Nanobody variants against a bacterial RNase H domain protein

The starting design is a 117-residue nanobody: QLQLVESGGGLVQAGGSMRLSCAASGSIENYRTGWHRQAPGKQRELVAAIALFATKYDDSVKGRFTISRDNTKNTVYLQMNSLKVEDTAVYYCARDYHNGRGVFDYWGQGTQVTVSS

Its target is an RNase H type-1 domain-containing protein from Betaproteobacteria, or possibly one domain of it: MDAPPLWQLWVDGTALPNPGHIGLGILLVSPDAEIRTHSRATNRVGCNNEAELRALHAGLELARDAGARRLLAISDSDFAVRHVLGQQTTRVARLVPLIEAVQALLPEFIDCELRWVPRHRNQEADRLARAAVGLEQK

Computed backbone of the complex, before any changes:
Amino acid sequence: MDAPPLWQLWVDGTALPNPGHIGLGILLVSPDAEIRTHSRATNRVGCNNEAELRALHAGLELARDAGARRLLAISDSDFAVRHVLGQQTTRVARLVPLIEAVQALLPEFIDCELRWVPRHRNQEADRLARAAVGLEQK
Amino acid sequence: QLQLVESGGGLVQAGGSMRLSCAASGSIENYRTGWHRQAPGKQRELVAAIALFATKYDDSVKGRFTISRDNTKNTVYLQMNSLKVEDTAVYYCARDYHNGRGVFDYWGQGTQVTVSS
Repeated sequence: MDAPPLWQLWVDGTALPNPGHIGLGILLVSPDAEIRTHSRATNRVGCNNEAELRALHAGLELARDAGARRLLAISDSDFAVRHVLGQQTTRVARLVPLIEAVQALLPEFIDCELRWVPRHRNQEADRLARAAVGLEQK
Repeated sequence: QLQLVESGGGLVQAGGSMRLSCAASGSIENYRTGWHRQAPGKQRELVAAIALFATKYDDSVKGRFTISRDNTKNTVYLQMNSLKVEDTAVYYCARDYHNGRGVFDYWGQGTQVTVSS
């Protein structure tokens, strides 16, 4: 018996307008190819980068609470991925605590990879985030 | 409206191989897609599913069948090896539209697979 099975987390955060009301879209994919979706209004106003970080944070909490031990977390936000991985820093004081909160969740998994994908590869998470703030997909 | 079109079925001898294709008229990348089969007098059963990078197989086909996806062609495949007579069925491609129930709701017309001994 070797590594625990791999879960996937796909997230998107939107602020529409930017800045504006923040909505989160989350897909949690079990090792058995089952998808759980979440579409959440946050009742917060903020920018796109804040929305992306909040989506990743909420998604990581959901994955942890579902029992995921090994996780592939996926975001289409270059900002979120690079900052959470420590590859870039920001001087925007409001964003620093959010980045740190996400980073603090990563060690709760035995293994957690954070990977970037282009937006067209993350369309369902985007749809869920936009639905949360009342923007219907077309 | 999403359309799913299966192809690749036919007659094959036991121990042989066959590859089924399911061409979708729209994106399947972020959706759960699966192959189901229905033998005469039986209920339709899930054979294999793929969701992003995860796959699941019915125990009766594990190790013999492989599901895969080509996102550039919006096509899902089922590679069937070491075929047995009990694999004879109509095979259906299906996609989940994420209505929160985890059920498949778009279905193809089916393609017949017949395994002769």

All structures and outcomes here come from computation, and none has been measured. Numbering runs sequentially along each chain and follows no antibody scheme.

The binder lies across several target strands and a neighboring helix. In CDR1, Glu29 and Arg32 form salt bridges with target Arg121 and Glu34, respectively, while Asn30 hydrogen-bonds to the helix backbone. In CDR2, Leu52 and Phe53 meet target Trp10, Ala51 and Ala54 rest against target Ala33, and Lys56 lies against target Asp32. From CDR3, His98 reaches target Ile35, Thr37 and Glu124. Each variant is compared with the template, meaning the best design so far.

1. The predicted effect of valine in place of Thr55 is stronger binding. This CDR2 position only grazes target Pro31 and Ala33, before and after. The mutation trades a hydroxyl for a methyl group, but the contacts do not explain the gain. This variant becomes the template.

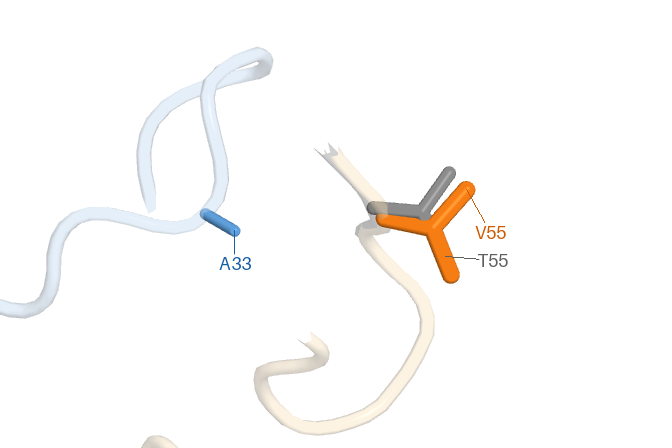
Valine in place of Thr55 near target Ala33, with the old side chain gray, the new one orange and target residues blue. Only one of the repeated predictions is pictured each time, with dashes for its possible hydrogen bonds; the text counts only contacts that most of the models share.

2. With glycine in place of Asn30, valine in place of Thr33 and tyrosine in place of Gly100, the predicted verdict is strongly destabilizing for binding. No reliable pose emerges. In the template, Asn30 hydrogen-bonds to the backbone of target Arg121, Gln123 and Glu124, Gly100 pairs its backbone with target Ile35, and Thr33 makes no lasting contact. Removing the amide or crowding the backbone pairing could each be costly.

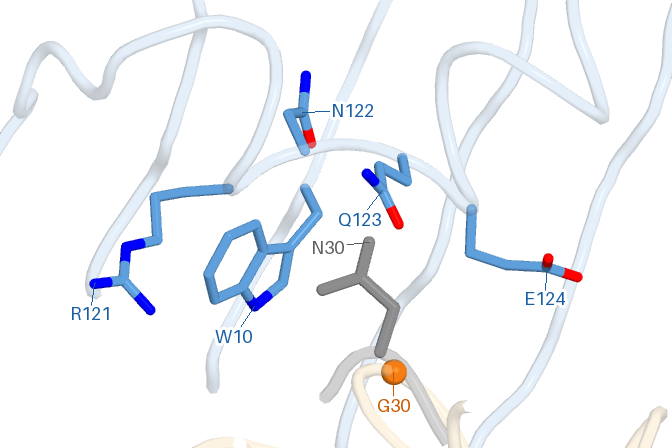
Glycine in place of Asn30, with target Trp10 and Arg121 through Glu124.

3. Against the target, phenylalanine in place of Tyr31, serine in place of Ala49 and valine in place of Ala51 make for a far worse predicted binder. Its placement becomes uncertain. Phenylalanine lacks the hydroxyl with which Tyr31 can bond to target Glu124, and valine may be too bulky where Ala51 meets target Ala33 and Ile35. Ala49 only brushes target Ala33, though its mutation may contribute too.

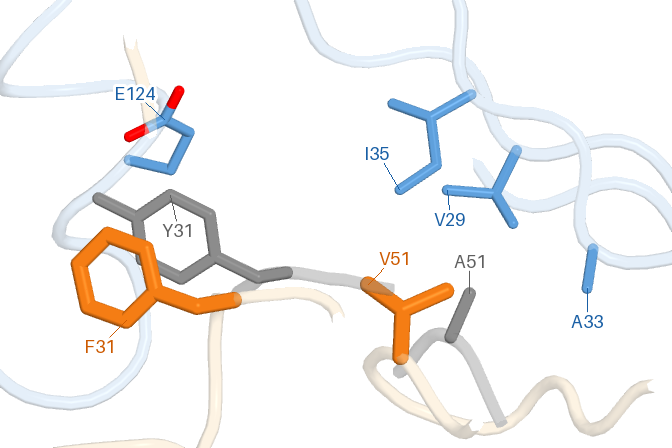
Valine in place of Ala51 and phenylalanine in place of Tyr31, with target Val29, Ala33, Ile35 and Glu124.

4. With tyrosine in place of Leu52, arginine in place of Asn99 and tryptophan in place of Gly100, modelled binding deteriorates relative to the template. Tyr52 reaches beyond target Trp10 to Leu27, Val29 and Ile35, and Arg99 stays peripheral. Trp100 meets target Arg36, but the backbone bond to target Ile35 disappears, as do some CDR1 contacts with the helix. The added packing apparently fails to repay these losses.

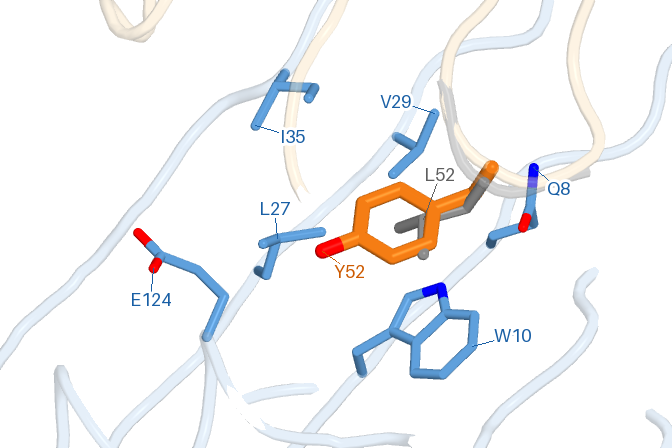
Tyrosine in place of Leu52, with target Trp10, Leu27, Val29 and Ile35.

5. In the variant with aspartate in place of Leu52, glutamate in place of Lys56 and leucine in place of Gly102, the binder's predicted hold is much weaker. It finds no dependable pose. Asp52 would put a charge against target Trp10, and Glu56 would face the like charge of target Asp32, both plausible penalties. The template's Gly102 only skims target Glu34.

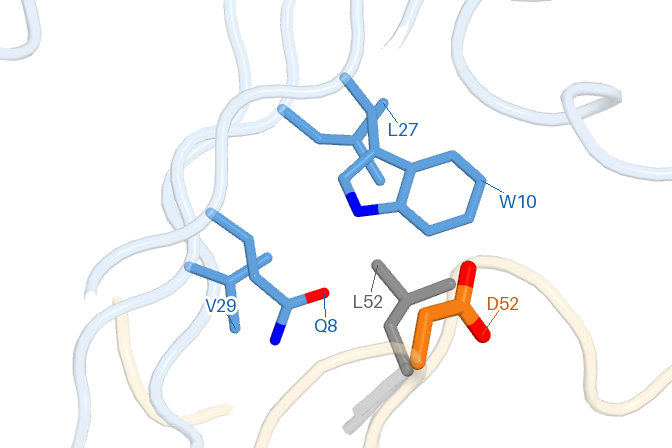
Aspartate in place of Leu52, overlaid on the template's pose, with target Gln8, Trp10, Leu27 and Val29.

6. As for glutamate in place of Phe53, the binder is expected to bind far worse. Phe53 lies against target Gln8, Trp10 and Leu72 and makes a backbone hydrogen bond with Gln8, whereas the variant cannot be placed with confidence. This largely nonpolar patch probably offers a carboxylate little in return for shedding its water.

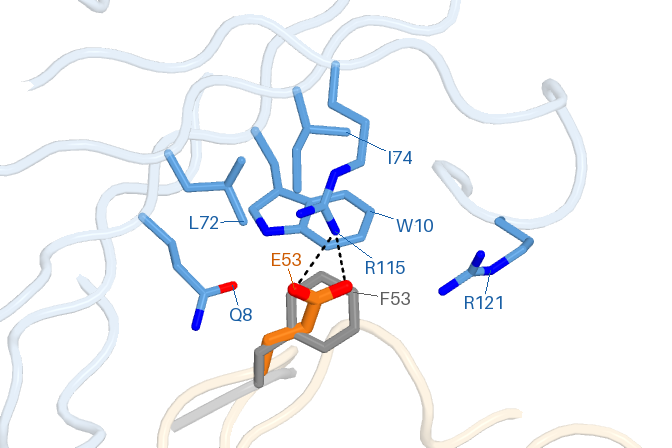
Glutamate in place of Phe53, with target Gln8, Trp10, Leu72 and Ile74.

7. The expected effect of glycine in place of Leu52 is binding that is neither stronger nor weaker. Packing against target Trp10 gives way to faint contact with Gln8 and Trp10, which suggests that the leucine side chain contributes little overall. The template keeps Leu52.

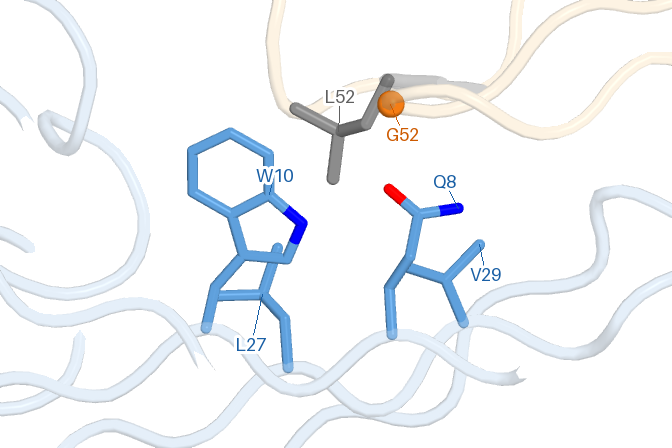
Glycine in place of Leu52, with target Gln8, Trp10, Leu27 and Val29.

8. For glycine in place of both Asn30 and Ala54, the computed verdict is strongly destabilizing for binding. The variant has no settled pose. It gives up both the amide that bonds to the target helix and the methyl group resting on target Ala33, so this result alone cannot apportion the loss.

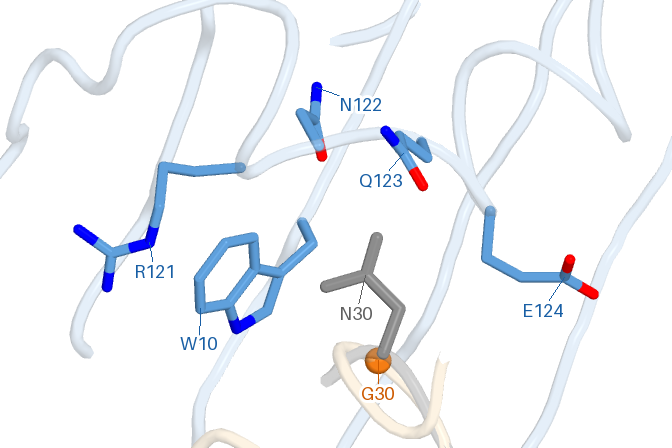
Glycine in place of Asn30, overlaid on the template's pose, with target Trp10 and Arg121 through Glu124.

9. Glycine in place of Ala54, on its own, makes for a far worse predicted binder. Again no trustworthy pose appears. Losing the methyl group may cost the packing on target Ala33, loosen the CDR2 turn, or both. Since this mutation suffices, the previous variant says little about Asn30.

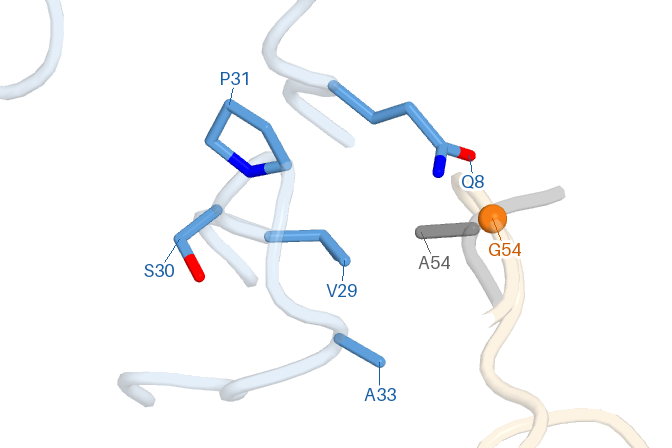
Glycine in place of Ala54, overlaid on the template's pose, with target Val29, Ser30, Pro31 and Ala33.

10. With glycine in place of Leu52, leucine in place of Phe53 and threonine in place of Val55, predicted binding improves. Leu53 keeps the backbone bond and packing with target Gln8 but gives up Trp10 and Leu72, while Gly52 and Thr55 touch the target only lightly. Binder Glu29 now lies against target Trp10, and binder Ala54 against target Pro31. A slimmer CDR2 may let its neighbors settle closer, although no single mutation can take the credit. This becomes the template, with the original Thr55 restored.

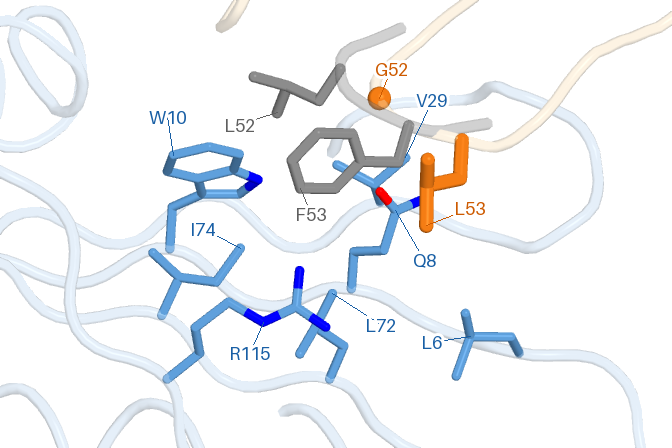
Leucine in place of Phe53 and glycine in place of Leu52, with target Gln8, Trp10, Val29 and Leu72.

11. With serine in place of Tyr97, the binder's modelled hold on the target is stronger. Tyr97 in CDR3 makes a backbone hydrogen bond with target Arg127, which Ser97 scarcely reaches, so the contacts leave the gain unexplained. Ser97 is carried forward.

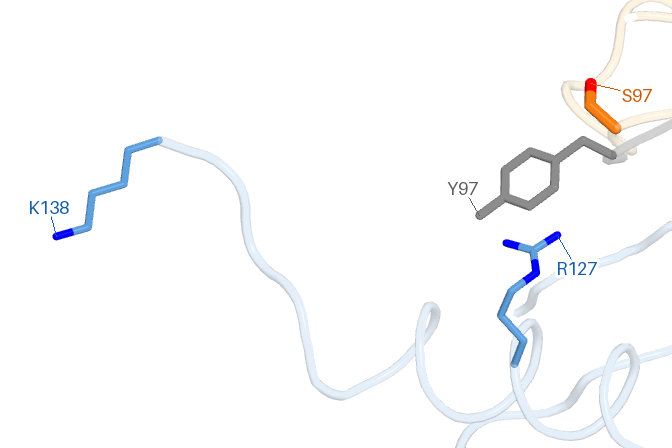
Serine in place of Tyr97, with target Arg127 and Lys138.

12. As for phenylalanine in place of His98, the binder is predicted to bind far worse. The new ring still meets target Ile35, Thr37 and Glu124 but cannot hydrogen-bond to Glu124. Binder Arg32 also loses its packing on target Ile35, and binder Lys56 its packing on target Asp32. The site seems to need histidine's polar nitrogen as well as its flat shape.

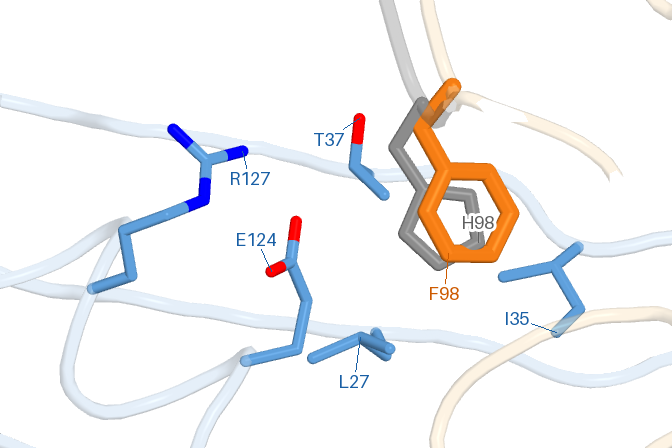
Phenylalanine in place of His98, with target Ile35, Thr37 and Glu124.

13. The likely effect of lysine in place of Arg32, tryptophan in place of Lys56 and tyrosine in place of Ser97 is weaker predicted binding. Lys32 keeps the salt bridge to target Glu34, Trp56 lies on target Asp32, and Tyr97 on target Arg127. However, the unmutated His98 loses its packing on target Ile35 and Thr37 and its bond to Glu124, so the damage may be indirect.

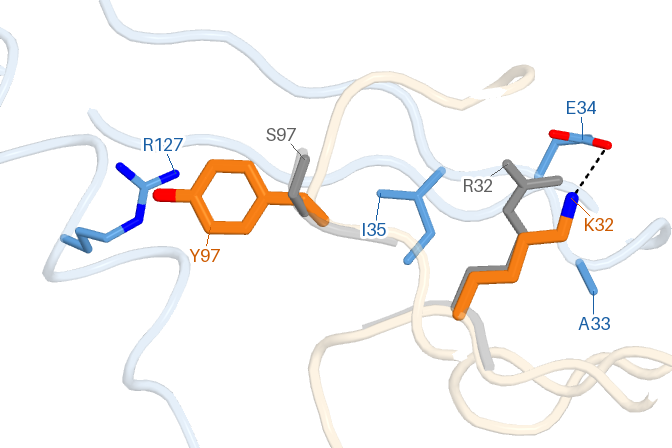
Lysine in place of Arg32 and tyrosine in place of Ser97, with target Glu34, Ile35 and Arg127.

14. For glutamine in place of Glu29, tyrosine in place of Asn30 and isoleucine in place of Leu53, the predicted verdict is strongly destabilizing for binding. No clear pose results. Glutamine cannot keep the salt bridge to target Arg121, tyrosine may crowd the helix backbone, and isoleucine's branching may disturb the fit at target Gln8. Any of these could be responsible.

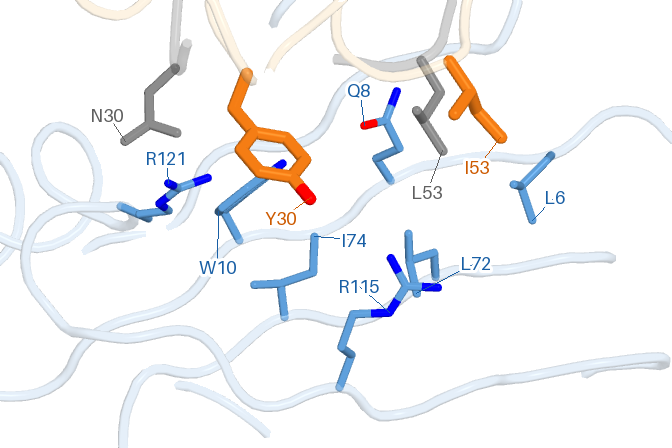
Tyrosine in place of Asn30 and isoleucine in place of Leu53, with target Gln8, Trp10, Leu72 and Arg121.

15. Valine in place of Ala49 and glutamate in place of Val103 make for a better predicted binder. Position 49 still only grazes target Ala33, and position 103 has no consistent target contact with either residue. Binder Asn30 even loses its hydrogen bonds to the helix backbone, so the contacts do not account for the improvement. Both mutations enter the template.

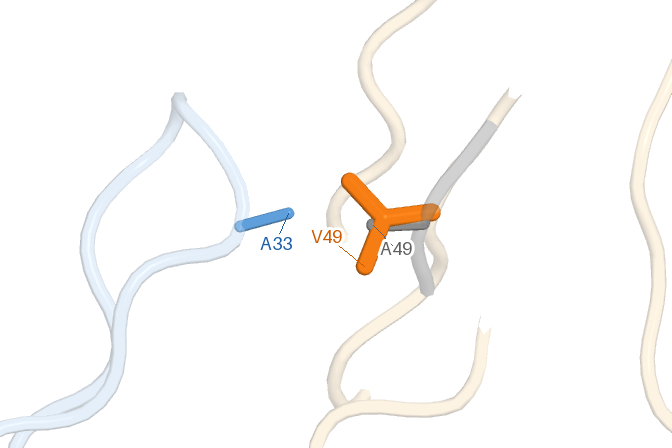
Valine in place of Ala49, with target Ala33.

16. With alanine in place of Gly52, computed binding deteriorates sharply. Gly52 hardly touches target Gln8, yet the variant has no reliable pose. Size alone is a poor explanation, because leucine does about as well as glycine in an earlier template. The present loop may need a backbone shape that favors glycine.

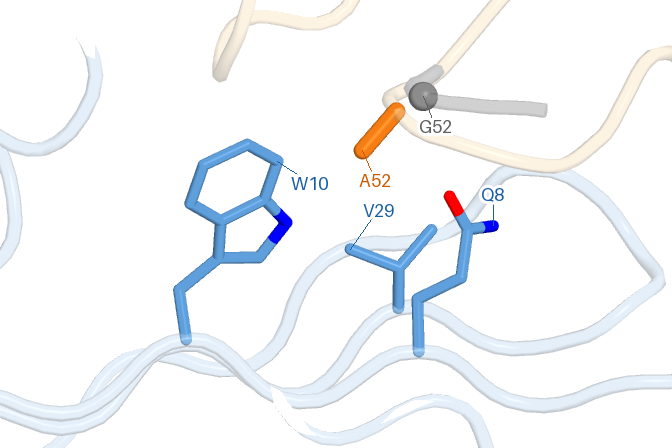
Alanine in place of Gly52, overlaid on the template's pose, with target Gln8, Trp10 and Val29.

The best design overall is variant 15, predicted to bind far better than the start and modelled with a confident interface. It differs from the start by Val49, Gly52, Leu53, Ser97 and Glu103.

Its sequence is: QLQLVESGGGLVQAGGSMRLSCAASGSIENYRTGWHRQAPGKQRELVAVIAGLATKYDDSVKGRFTISRDNTKNTVYLQMNSLKVEDTAVYYCARDSHNGRGEFDYWGQGTQVTVSS

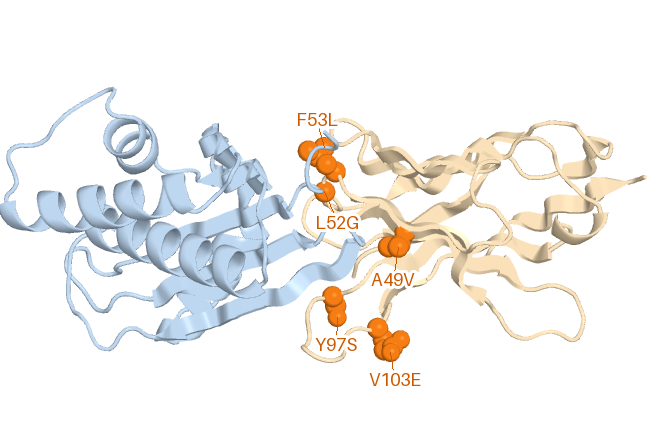
The final complex, with the target pale blue, the binder pale orange and side chains that differ from the start as orange spheres.

Against this target, the predictions favor a binder that combines matched polar groups with compact nonpolar ones. Binder Glu29 and Arg32 supply opposite charges to target Arg121 and Glu34, and Lys56 sits beside target Asp32. Binder Tyr31 and His98 hydrogen-bond to target Glu124, with the case for histidine tested directly. Asn30 packs there too, though its bonds to the helix backbone appear dispensable.

Along the strands, the predictions favor alanines at binder positions 51 and 54, a hydrophobic residue at 53, and glycine at 52 when leucine follows it. Ser97 and the pair Val49 and Glu103 are favored despite little target contact. The clearest things to avoid are a negative charge at 53, glycine at 54, phenylalanine at 98 and, in the final loop, alanine at 52. Combinations that add bulk while sacrificing hydrogen bonds to target Ile35 or Glu124 also fare worse in the models.